Interviewer: A lone aspartate sits among the alanines of a helix at this site. Our target is an SseB protein N-terminal domain-containing protein from Actinocatenispora, and the binder is a nanobody.

The target sequence: MADPNGFRDRIEAAVATGAPLTADDGVALLGHDDLSWLGGLAHRVRGARSGVVTTFVPTADPATLPGVTTWAYAAGQAPADRVAALLALRGQVVVPVRTDPDDLDHTASPAEMLKLFAVARLLLPADTVLGVDLATHPESTAQLLLDFGAADLLVPADGFDADHWAELIWDAGGTPVQRDEAYGTVRDFGPAHTQAERRAEPQSVFS

The starting nanobody: QVQLQESGGGLVQPGGSLRLSCAASGTIFSSNAMGWYRQAPGKERELVASISNRGYSYYAESVEGRFTISRDNVKNTLYLQMNSLKPEDTAMYYCRDLVYGSWGQGTQVTVSS

Predicted starting complex, target first:
């Protein structure tokens, strides 16, 4: 389908210039059927703010973290309601939280979650970080959401294993950074090493 | 299940003020984003203002600077303070739970010139 009434061109221009989208734009985006296009736009906006970096932080409850605003959402929520809620959101990190993660009749599908995060990335201020709550989103979904606008993982504090999350982020093509609760850097894990980079490293004669 | 009841509408002169209230019954009011919508005769419902669970707000351009949305999570009550009212603000005003989509019955605001 061509771009009827120039909608896609207008959205792409607004994203390229950082112009805010309207409520009507948000509703139209939530109804749009090209998830690949939406994901590409959201990933571009995410990349402009975060580059290839994805942060992660252990927490028992994201709502307790400084600068984090959680946002409850449910499957089947009307697009206008989602937009009205999203336009009111502010915070250093905005974290969507599913209200019905295990109810099969009311559970959002992976495709619905990807679209929601992409549109949230586009509607939220560019300097806001979009985070994934691992308590209400499966790991496999959270990894995909890194391509749909998310740049922060809020992970369980119980049994926390930083190497696990670093590997998940590397597998998604990002650079893992463990952050503290106040968004300070605890550890920068760096990009995955390539085989060529390992071969260039000096070898010690005595080691 | 969330039930919503608006109140505080009435007849007011241009430039006047009204304060709308929305009493909510339900266990999750404090967790949900809430909104005020309005519907003028012959028009579709439109968003007036929304408020997050933490109290941040968004306003339609036509009311920004004149209206203030607020919430009291202890009383489970949503408010809309409307100042500098204009004839074009005449409408039925509805509150709405933005997570589950409940509507109230509405309260009429009439601004007669």
């Amino acid at each position: 389908m061509a771009d009827p009434n120039g909608f896609r061109d207008r959205i792409e221009a607004a994203v390229a210039t950082g112009a805010p989208l309207t409520a009507d734009d948000g509703v139209a985006l939530l109804g749009h059927d090209d998830l690949s296009w939406l994901g590409g736009l959201a990933h571009r906006v995410r990349g402009a703010r975060s580059g290839v970096v994805t942060t992660f932080v252990p927490t028992a409850d994201p709502a307790t973290l400084p600068g984090v605003t959680t946002w409850a959402y449910a499957a089947g929520q009307a697009p206008a309601d989602r937009v009205a809620a999203l336009l009111a959101l502010r915070g250093q990190v905005v974290v969507p939280v599913r209200t019905d993660p295990d109810d099969l009749d009311h559970t959002a599908s992976p495709a619905e979650m990807l679209k929601l995060f992409a549109v949230a990335r586009l509607l939220l201020p560019a300097d806001t970080v979009l985070g994934v709550d691992l308590a209400t989103h499966p790991e496999s979904t959270a990894q995909l959401l890194l391509d749909f606008g998310a740049a922060d993982l809020l992970v369980p504090a119980d049994g926390f294993d930083a190497d696990h999350w670093a590997e998940l982020i590397w597998d998604a093509g990002g650079t893992p950074v463990q952050r503290d609760e106040a968004y300070g850097t605890v550890r920068d894990f760096g990009p995955a090493h390539t085989q060529a980079e390992r071969r260039a490293e000096p070898q010690s004669v005595f080691s | 299940q969330v039930q919503l009841q608006e109140s505080g509408g009435g007849l007011v002169q241009p430039g006047g003020s009204l304060r709308l209230s929305c009493a909510a019954s339900g266990t999750i009011f404090s967790s949900n984003a809430m909104g005020w919508y309005r519907q003028a005769p012959g028009k579709e419902r439109e968003l007036v203002a929304s408020i997050s669970n933490r109290g941040y707000s968004y306003y339609a351009e036509s009311v920004e600077g004149r209206f203030t949305i607020s919430r009291d999570n202890v009383k489970n009550t949503l408010y809309l303070q409307m100042n500098s009212l204009k004839p074009e603000d005449t409408a039925m005003y509805y509150c709405r739970d933005l997570v589950y989509g409940s509507w109230g019955q509405g309260t009429q605001v009439t601004v007669s010139s």

How should we read the comparisons?

Designer: Every structure and binding change here is a computed prediction, not a measurement. Each variant is compared with the template, meaning the best design so far. Mutations are always in the nanobody, which is numbered sequentially rather than by an antibody scheme.

Interviewer: In CDR2, Y58 rests against the target's L87 and A88. Would you expect Y58V to loosen this binder's hold?

Designer: Yes, the predicted hold loosens greatly, and no reliable bound arrangement emerges. Valine is hydrophobic, but probably too short to cover the patch that the tyrosine ring reaches.

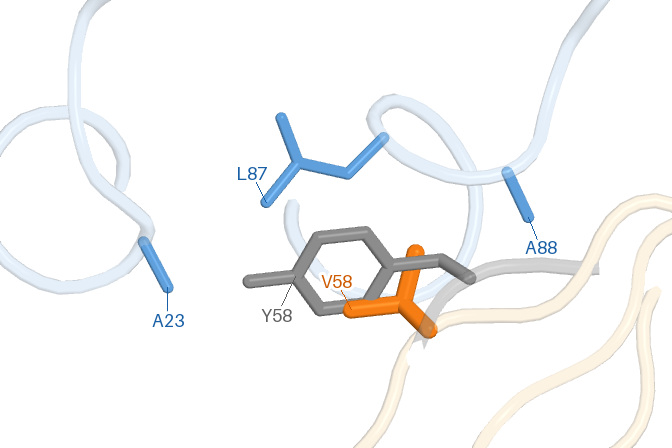
Y58V is shown near target A23, L87 and A88, with the old side chain gray, the new one orange and target residues blue. The close-ups each come from a single predicted structure, whose polar contacts are dashed; the text follows the consensus of the predictions, so the two can differ.

Interviewer: Also in CDR2, S50 touches the target's A84 and hydrogen-bonds to its backbone. Would S50T tighten or loosen the grip?

Designer: Loosen it sharply, in the prediction, leaving the binder's placement uncertain. Threonine keeps the hydroxyl, so the likely trouble is fitting its extra methyl group so close to the helix.

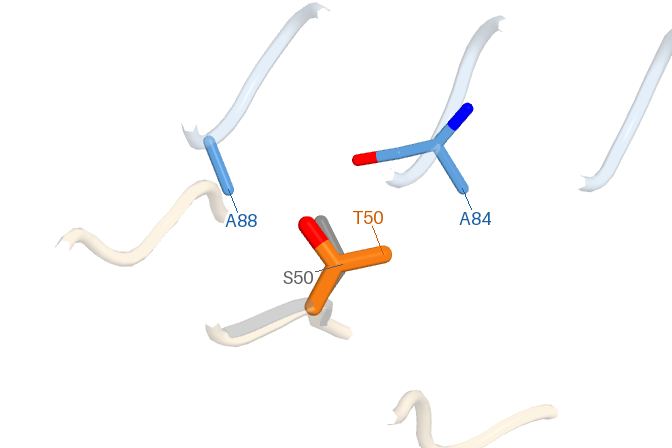
S50T is overlaid on the template's pose beside target A84 and A88.

Interviewer: R96 in CDR3 lies against that aspartate, the target's D81, and forms a salt bridge with it. Any binding benefit from R96T?

Designer: None. It's a large predicted liability, with no dependable contacts to describe. Short, neutral threonine presumably cannot replace either arginine's reach or its positive charge.

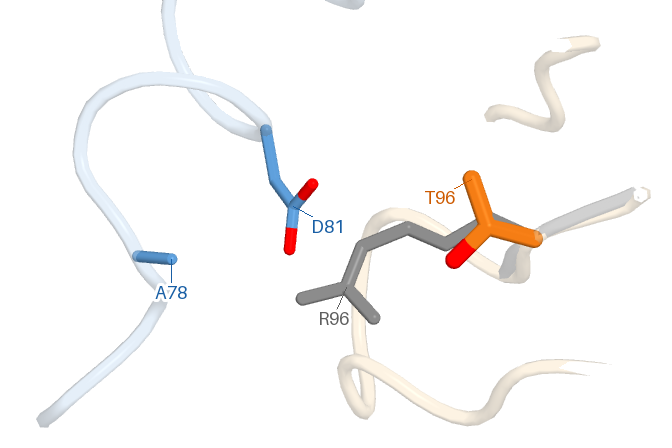
R96T is overlaid on the template's pose near target A78 and D81.

Interviewer: V99 in CDR3 contacts the target's A72. Claim: the V99G variant is a better binder than the template. Agree or disagree?

Designer: Disagree; it is predicted to bind far worse, and its position on the target is unresolved. Glycine removes the side chain that meets A72 and may also make the loop too flexible.

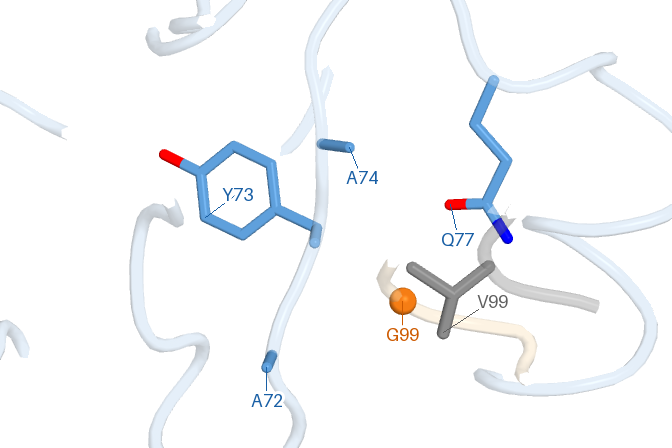
V99G appears with target A72, Y73, A74 and Q77.

Interviewer: Return to R96, the salt-bridge partner of target D81. Is this binder improved by R96Y?

Designer: It appears not; modelled binding worsens greatly, without a convincing complex. Tyrosine offers bulk and a hydrogen-bond donor, which suggests that these are insufficient without the charge.

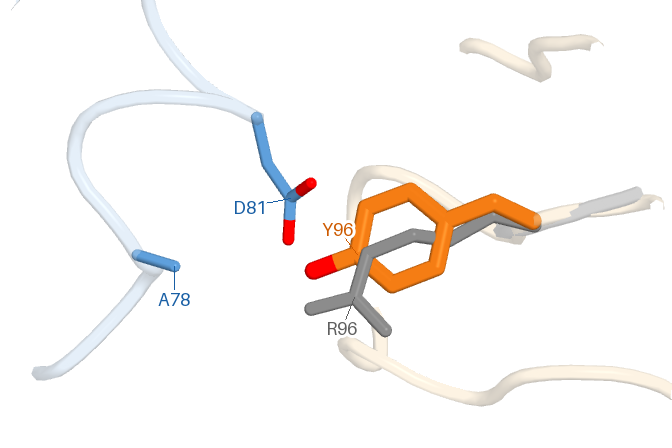
R96Y is placed on the template's pose beside target A78 and D81.

Interviewer: Y56 in CDR2 leans on the target's R90. How does Y56D look for binding?

Designer: Promising: predicted binding improves, and Y56D joins the template. D56 still touches R90, and the binder's neighbouring S57 gains a backbone hydrogen bond to that arginine. A negative side chain plausibly suits the positive surroundings, although no salt bridge is modelled. Its smaller size may also let the backbone approach.

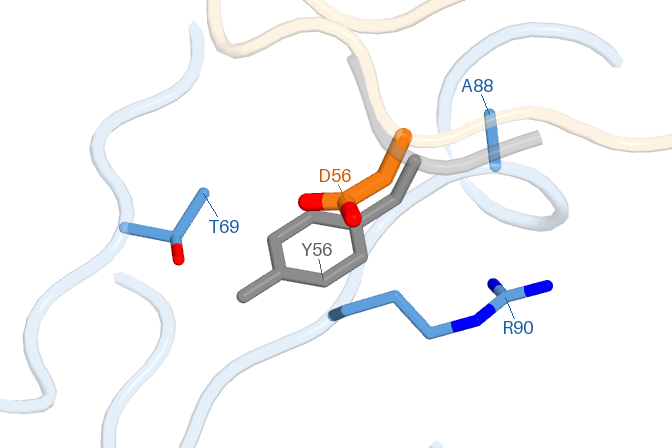
Y56D is shown with target T69, A88 and R90.

Interviewer: In this template, R96 still pairs with target D81. Would you expect R96M to loosen the hold?

Designer: Yes, the computed hold is much looser, and the binder has no settled placement. Methionine is long and flexible like arginine but neutral, again pointing to charge as the missing ingredient.

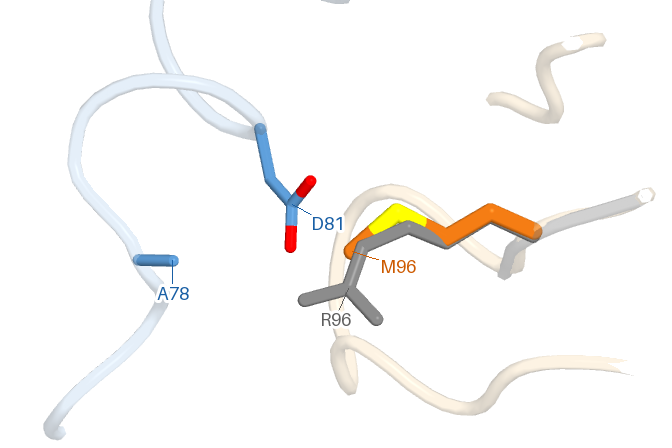
R96M is superimposed on the template's pose near target A78 and D81.

Interviewer: I51 in CDR2 only grazes the target's A88. Would I51V tighten or loosen the grip?

Designer: Neither, likely: the prediction is about the same, so the template keeps isoleucine. Valine has equally marginal contact with A88, and the lost methyl group seems to contribute little.

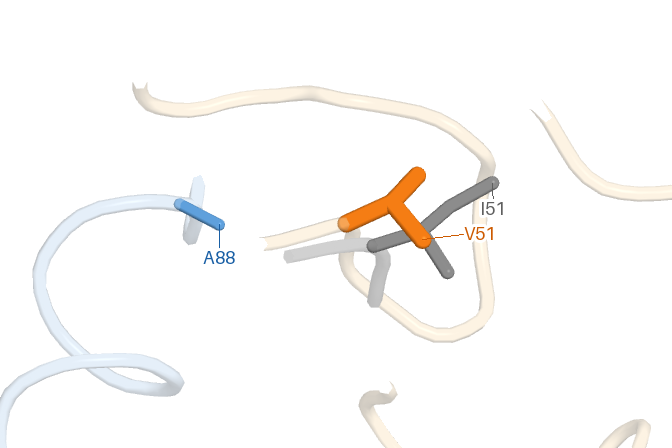
I51V appears beside target A88.

Interviewer: L98 in CDR3 nestles against target D81, A84 and A85, while its backbone hydrogen-bonds to target Q77. Any binding benefit from L98F?

Designer: None. It's a severe liability in the prediction, which gives no trustworthy docking. A rigid aromatic ring may not fit the space that leucine occupies against the helix.

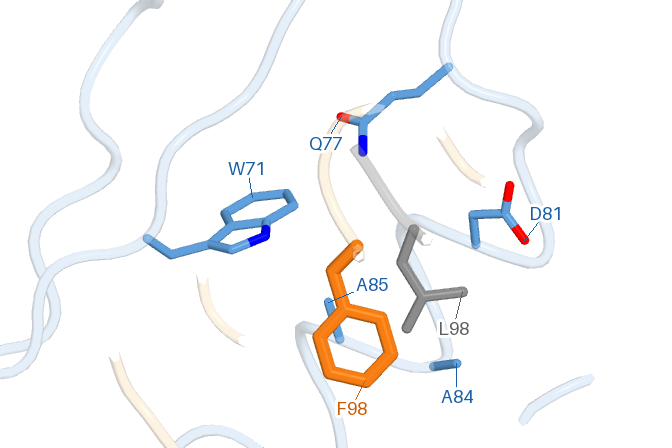
L98F is shown among target W71, Q77, D81, A84 and A85.

Interviewer: Take the same leucine, against target D81, A84 and A85. Claim: L98M makes a better binder than the template. Agree or disagree?

Designer: Disagree; expected binding is far worse, and the interface becomes uncertain. Methionine is hydrophobic and similar in size, so leucine's branched shape may be what matters.

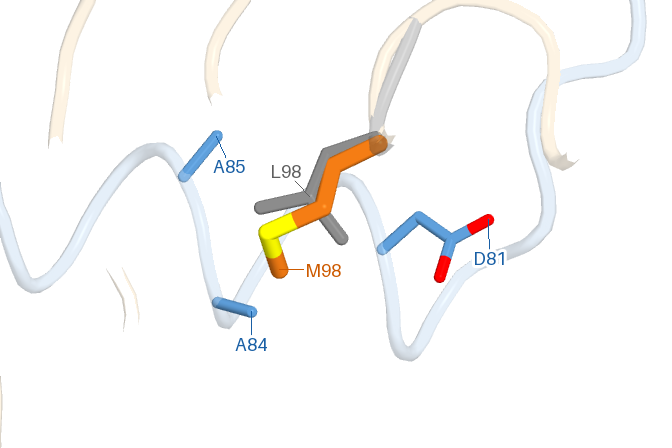
L98M is overlaid on the template's pose with target D81, A84 and A85.

Interviewer: Staying at that contact with the target helix, is this binder improved by L98W?

Designer: It appears not; predicted binding falls steeply, with no clear bound orientation. Tryptophan is much larger than leucine and would probably push CDR3 away from the helix.

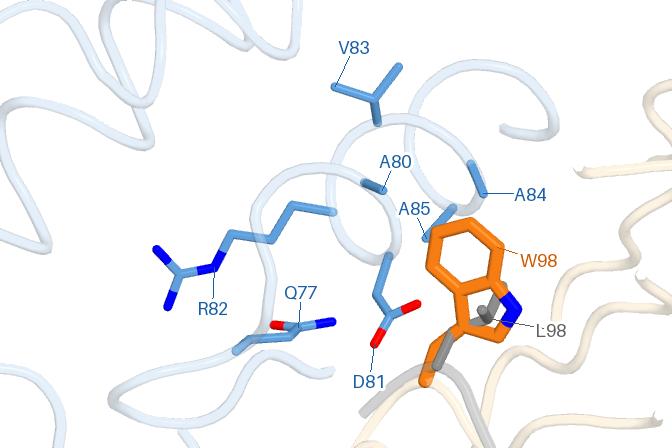
L98W is placed on the template's pose near target Q77, D81, R82, A84 and A85.

Interviewer: In the template's CDR2, R54 hydrogen-bonds to the backbone of target V68. It also lies along target T69 and hydrogen-bonds to it. How does R54K look for binding?

Designer: Promising: computed binding improves, so the template now carries Y56D+R54K. Lysine keeps the V68 backbone bond and the packing against T69, but loses the hydrogen bond to T69. Those contacts don't explain the gain. Perhaps a smaller charged tip sits more comfortably against this strand.

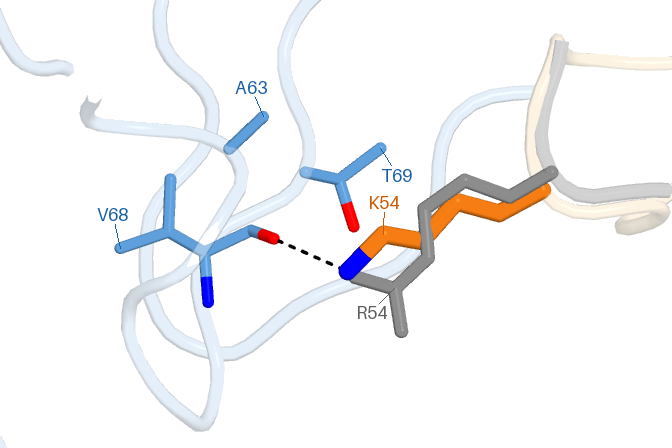
R54K is shown beside target A63, V68 and T69.

Interviewer: The binder's Y58 still covers target L87 and A88. Would you expect Y58K to loosen the hold?

Designer: Yes, it loosens drastically in the model, and no credible interface remains. Lysine has length, but brings a charge to a nonpolar patch. Together with the valine result, that suggests a need for tyrosine's broad ring.

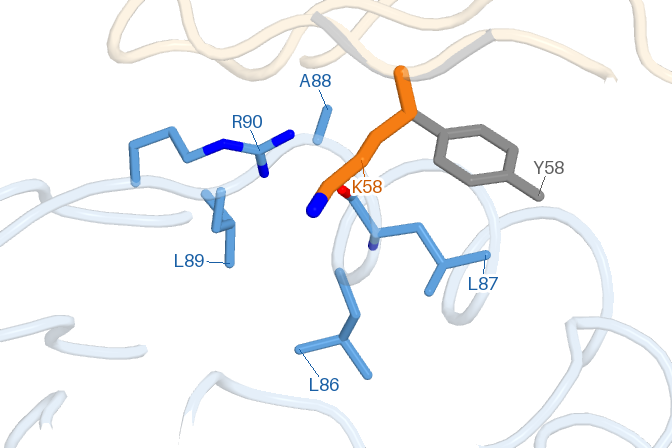
Y58K is superimposed on the template's pose near target L86, L87, A88, L89 and R90.

Interviewer: Back in CDR3, V99 meets target A72. Would V99P tighten or loosen the grip?

Designer: Loosen it, by a wide predicted margin, with the docking left in doubt. Proline is small and nonpolar too, but restricts the backbone and removes its amide hydrogen. Both proline and glycine may disturb a loop shape that valine supports.

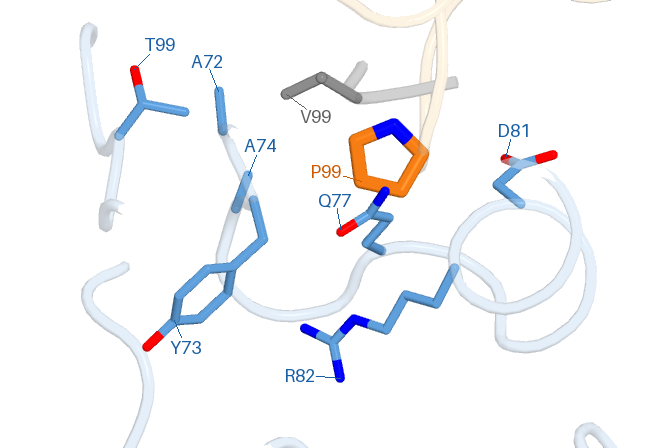
V99P is overlaid on the template's pose near target A72, Y73, A74 and Q77.

Interviewer: The binder's L98 still sits against target D81, A84 and A85, with its backbone bonded to Q77. Any binding benefit from L98G?

Designer: None. It's a major computed liability, and the binder cannot be placed reliably. Glycine could in principle keep the backbone bond, but supplies no side-chain packing. With larger, unbranched and absent side chains all faring badly, a close fit to leucine seems likely.

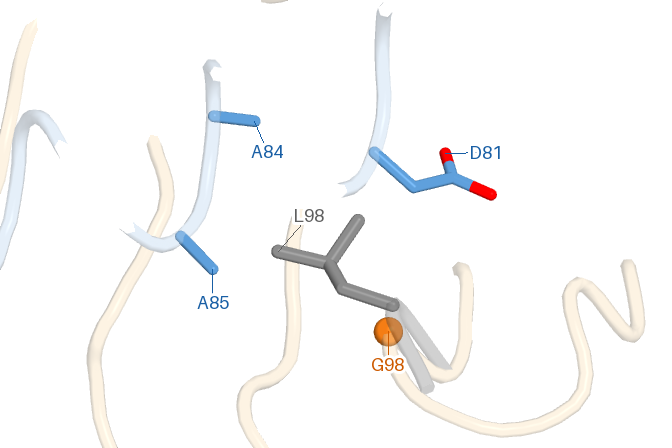
L98G is placed on the template's pose beside target D81, A84 and A85.

Interviewer: The binder's I51 makes only glancing contact with target A88. Claim: the I51F variant binds better than the template. Agree or disagree?

Designer: Disagree; it is modelled to bind far worse, with no well-defined complex. So faint a contact doesn't explain that. This position usually faces into the nanobody fold, where valine might fit while a bulky ring distorts CDR2.

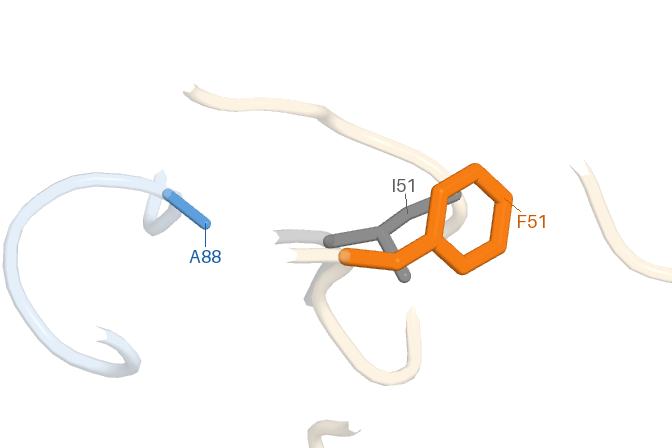
I51F is shown next to target A88.

Interviewer: In the template, N53 of CDR2 hydrogen-bonds to the backbone of target T70. Is this binder improved by N53Y?

Designer: It appears not; predicted binding worsens, so asparagine stays. Tyrosine rests against T70 without the hydrogen bond, and the binder's Y100 gains packing against target T99. The added contact apparently fails to make up for losing a polar partner to the target's backbone.

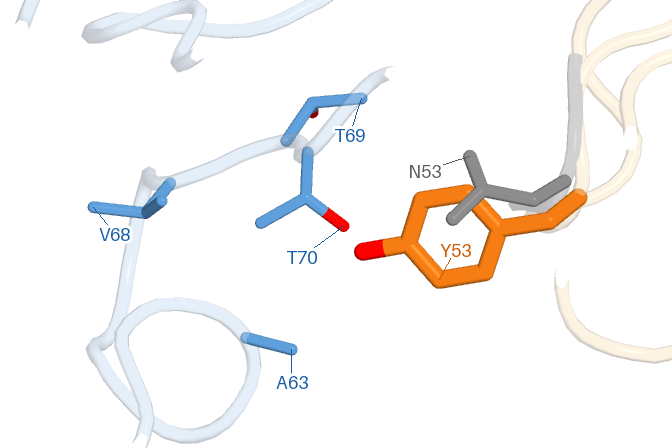
N53Y appears with target A63, V68, T69 and T70.

Interviewer: S31 in CDR1 just brushes the target's A72. How does S31Y look for binding?

Designer: Unremarkable, with predicted binding essentially unchanged, and the template keeps serine. Tyrosine also hardly reaches A72. At the rim of the interface, the ring probably finds room but little to grip.

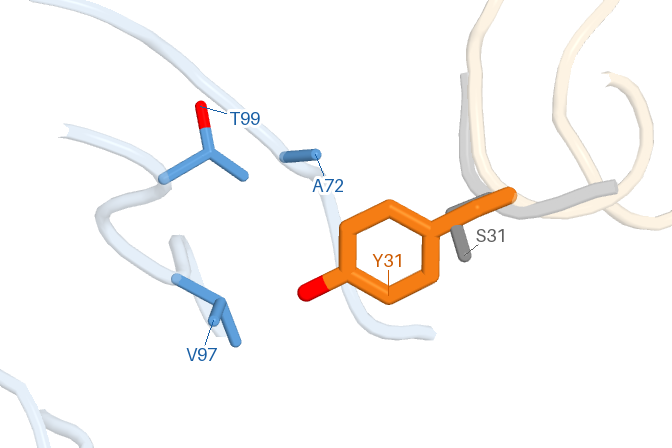
S31Y is shown with target A72, V97 and T99.

Interviewer: Which design comes out best overall?

Designer: The one carrying Y56D+R54K, which is predicted to bind far better than the starting nanobody and has a confidently modelled interface. Both mutations lie in CDR2, and each brings its own predicted gain, though R54K is assessed only with Y56D already present.

Its sequence: QVQLQESGGGLVQPGGSLRLSCAASGTIFSSNAMGWYRQAPGKERELVASISNKGDSYYAESVEGRFTISRDNVKNTLYLQMNSLKPEDTAMYYCRDLVYGSWGQGTQVTVSS

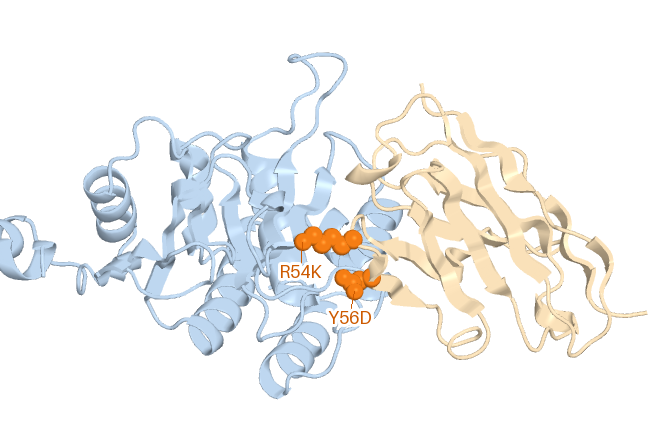
The whole final complex shows the target in pale blue and the binder in pale orange, with the Y56D+R54K side chains as orange spheres.

Interviewer: So what does this target want from a binder?

Designer: The predictions favor a precise fit against its alanine-rich helix. On the binder, that means positive R96 opposite target D81, branched L98 against target D81, A84 and A85, small S50 bonding to the backbone of target A84, and aromatic Y58 over target L87 and A88. Nearby, they favor the binder's V99 against target A72.

Away from the helix, they favor polar side chains in CDR2: N53 and K54 to meet the backbone of the target strand, and small, acidic D56 beside target R90. Binder position 31 tolerates tyrosine and position 51 tolerates valine, with no expected gain.

As for what to avoid in the binder, the predictions argue against removing the charge at 96, reshaping the leucine at 98, losing the ring at 58, putting glycine or proline at 99, and adding bulk at 50, 51 or 53.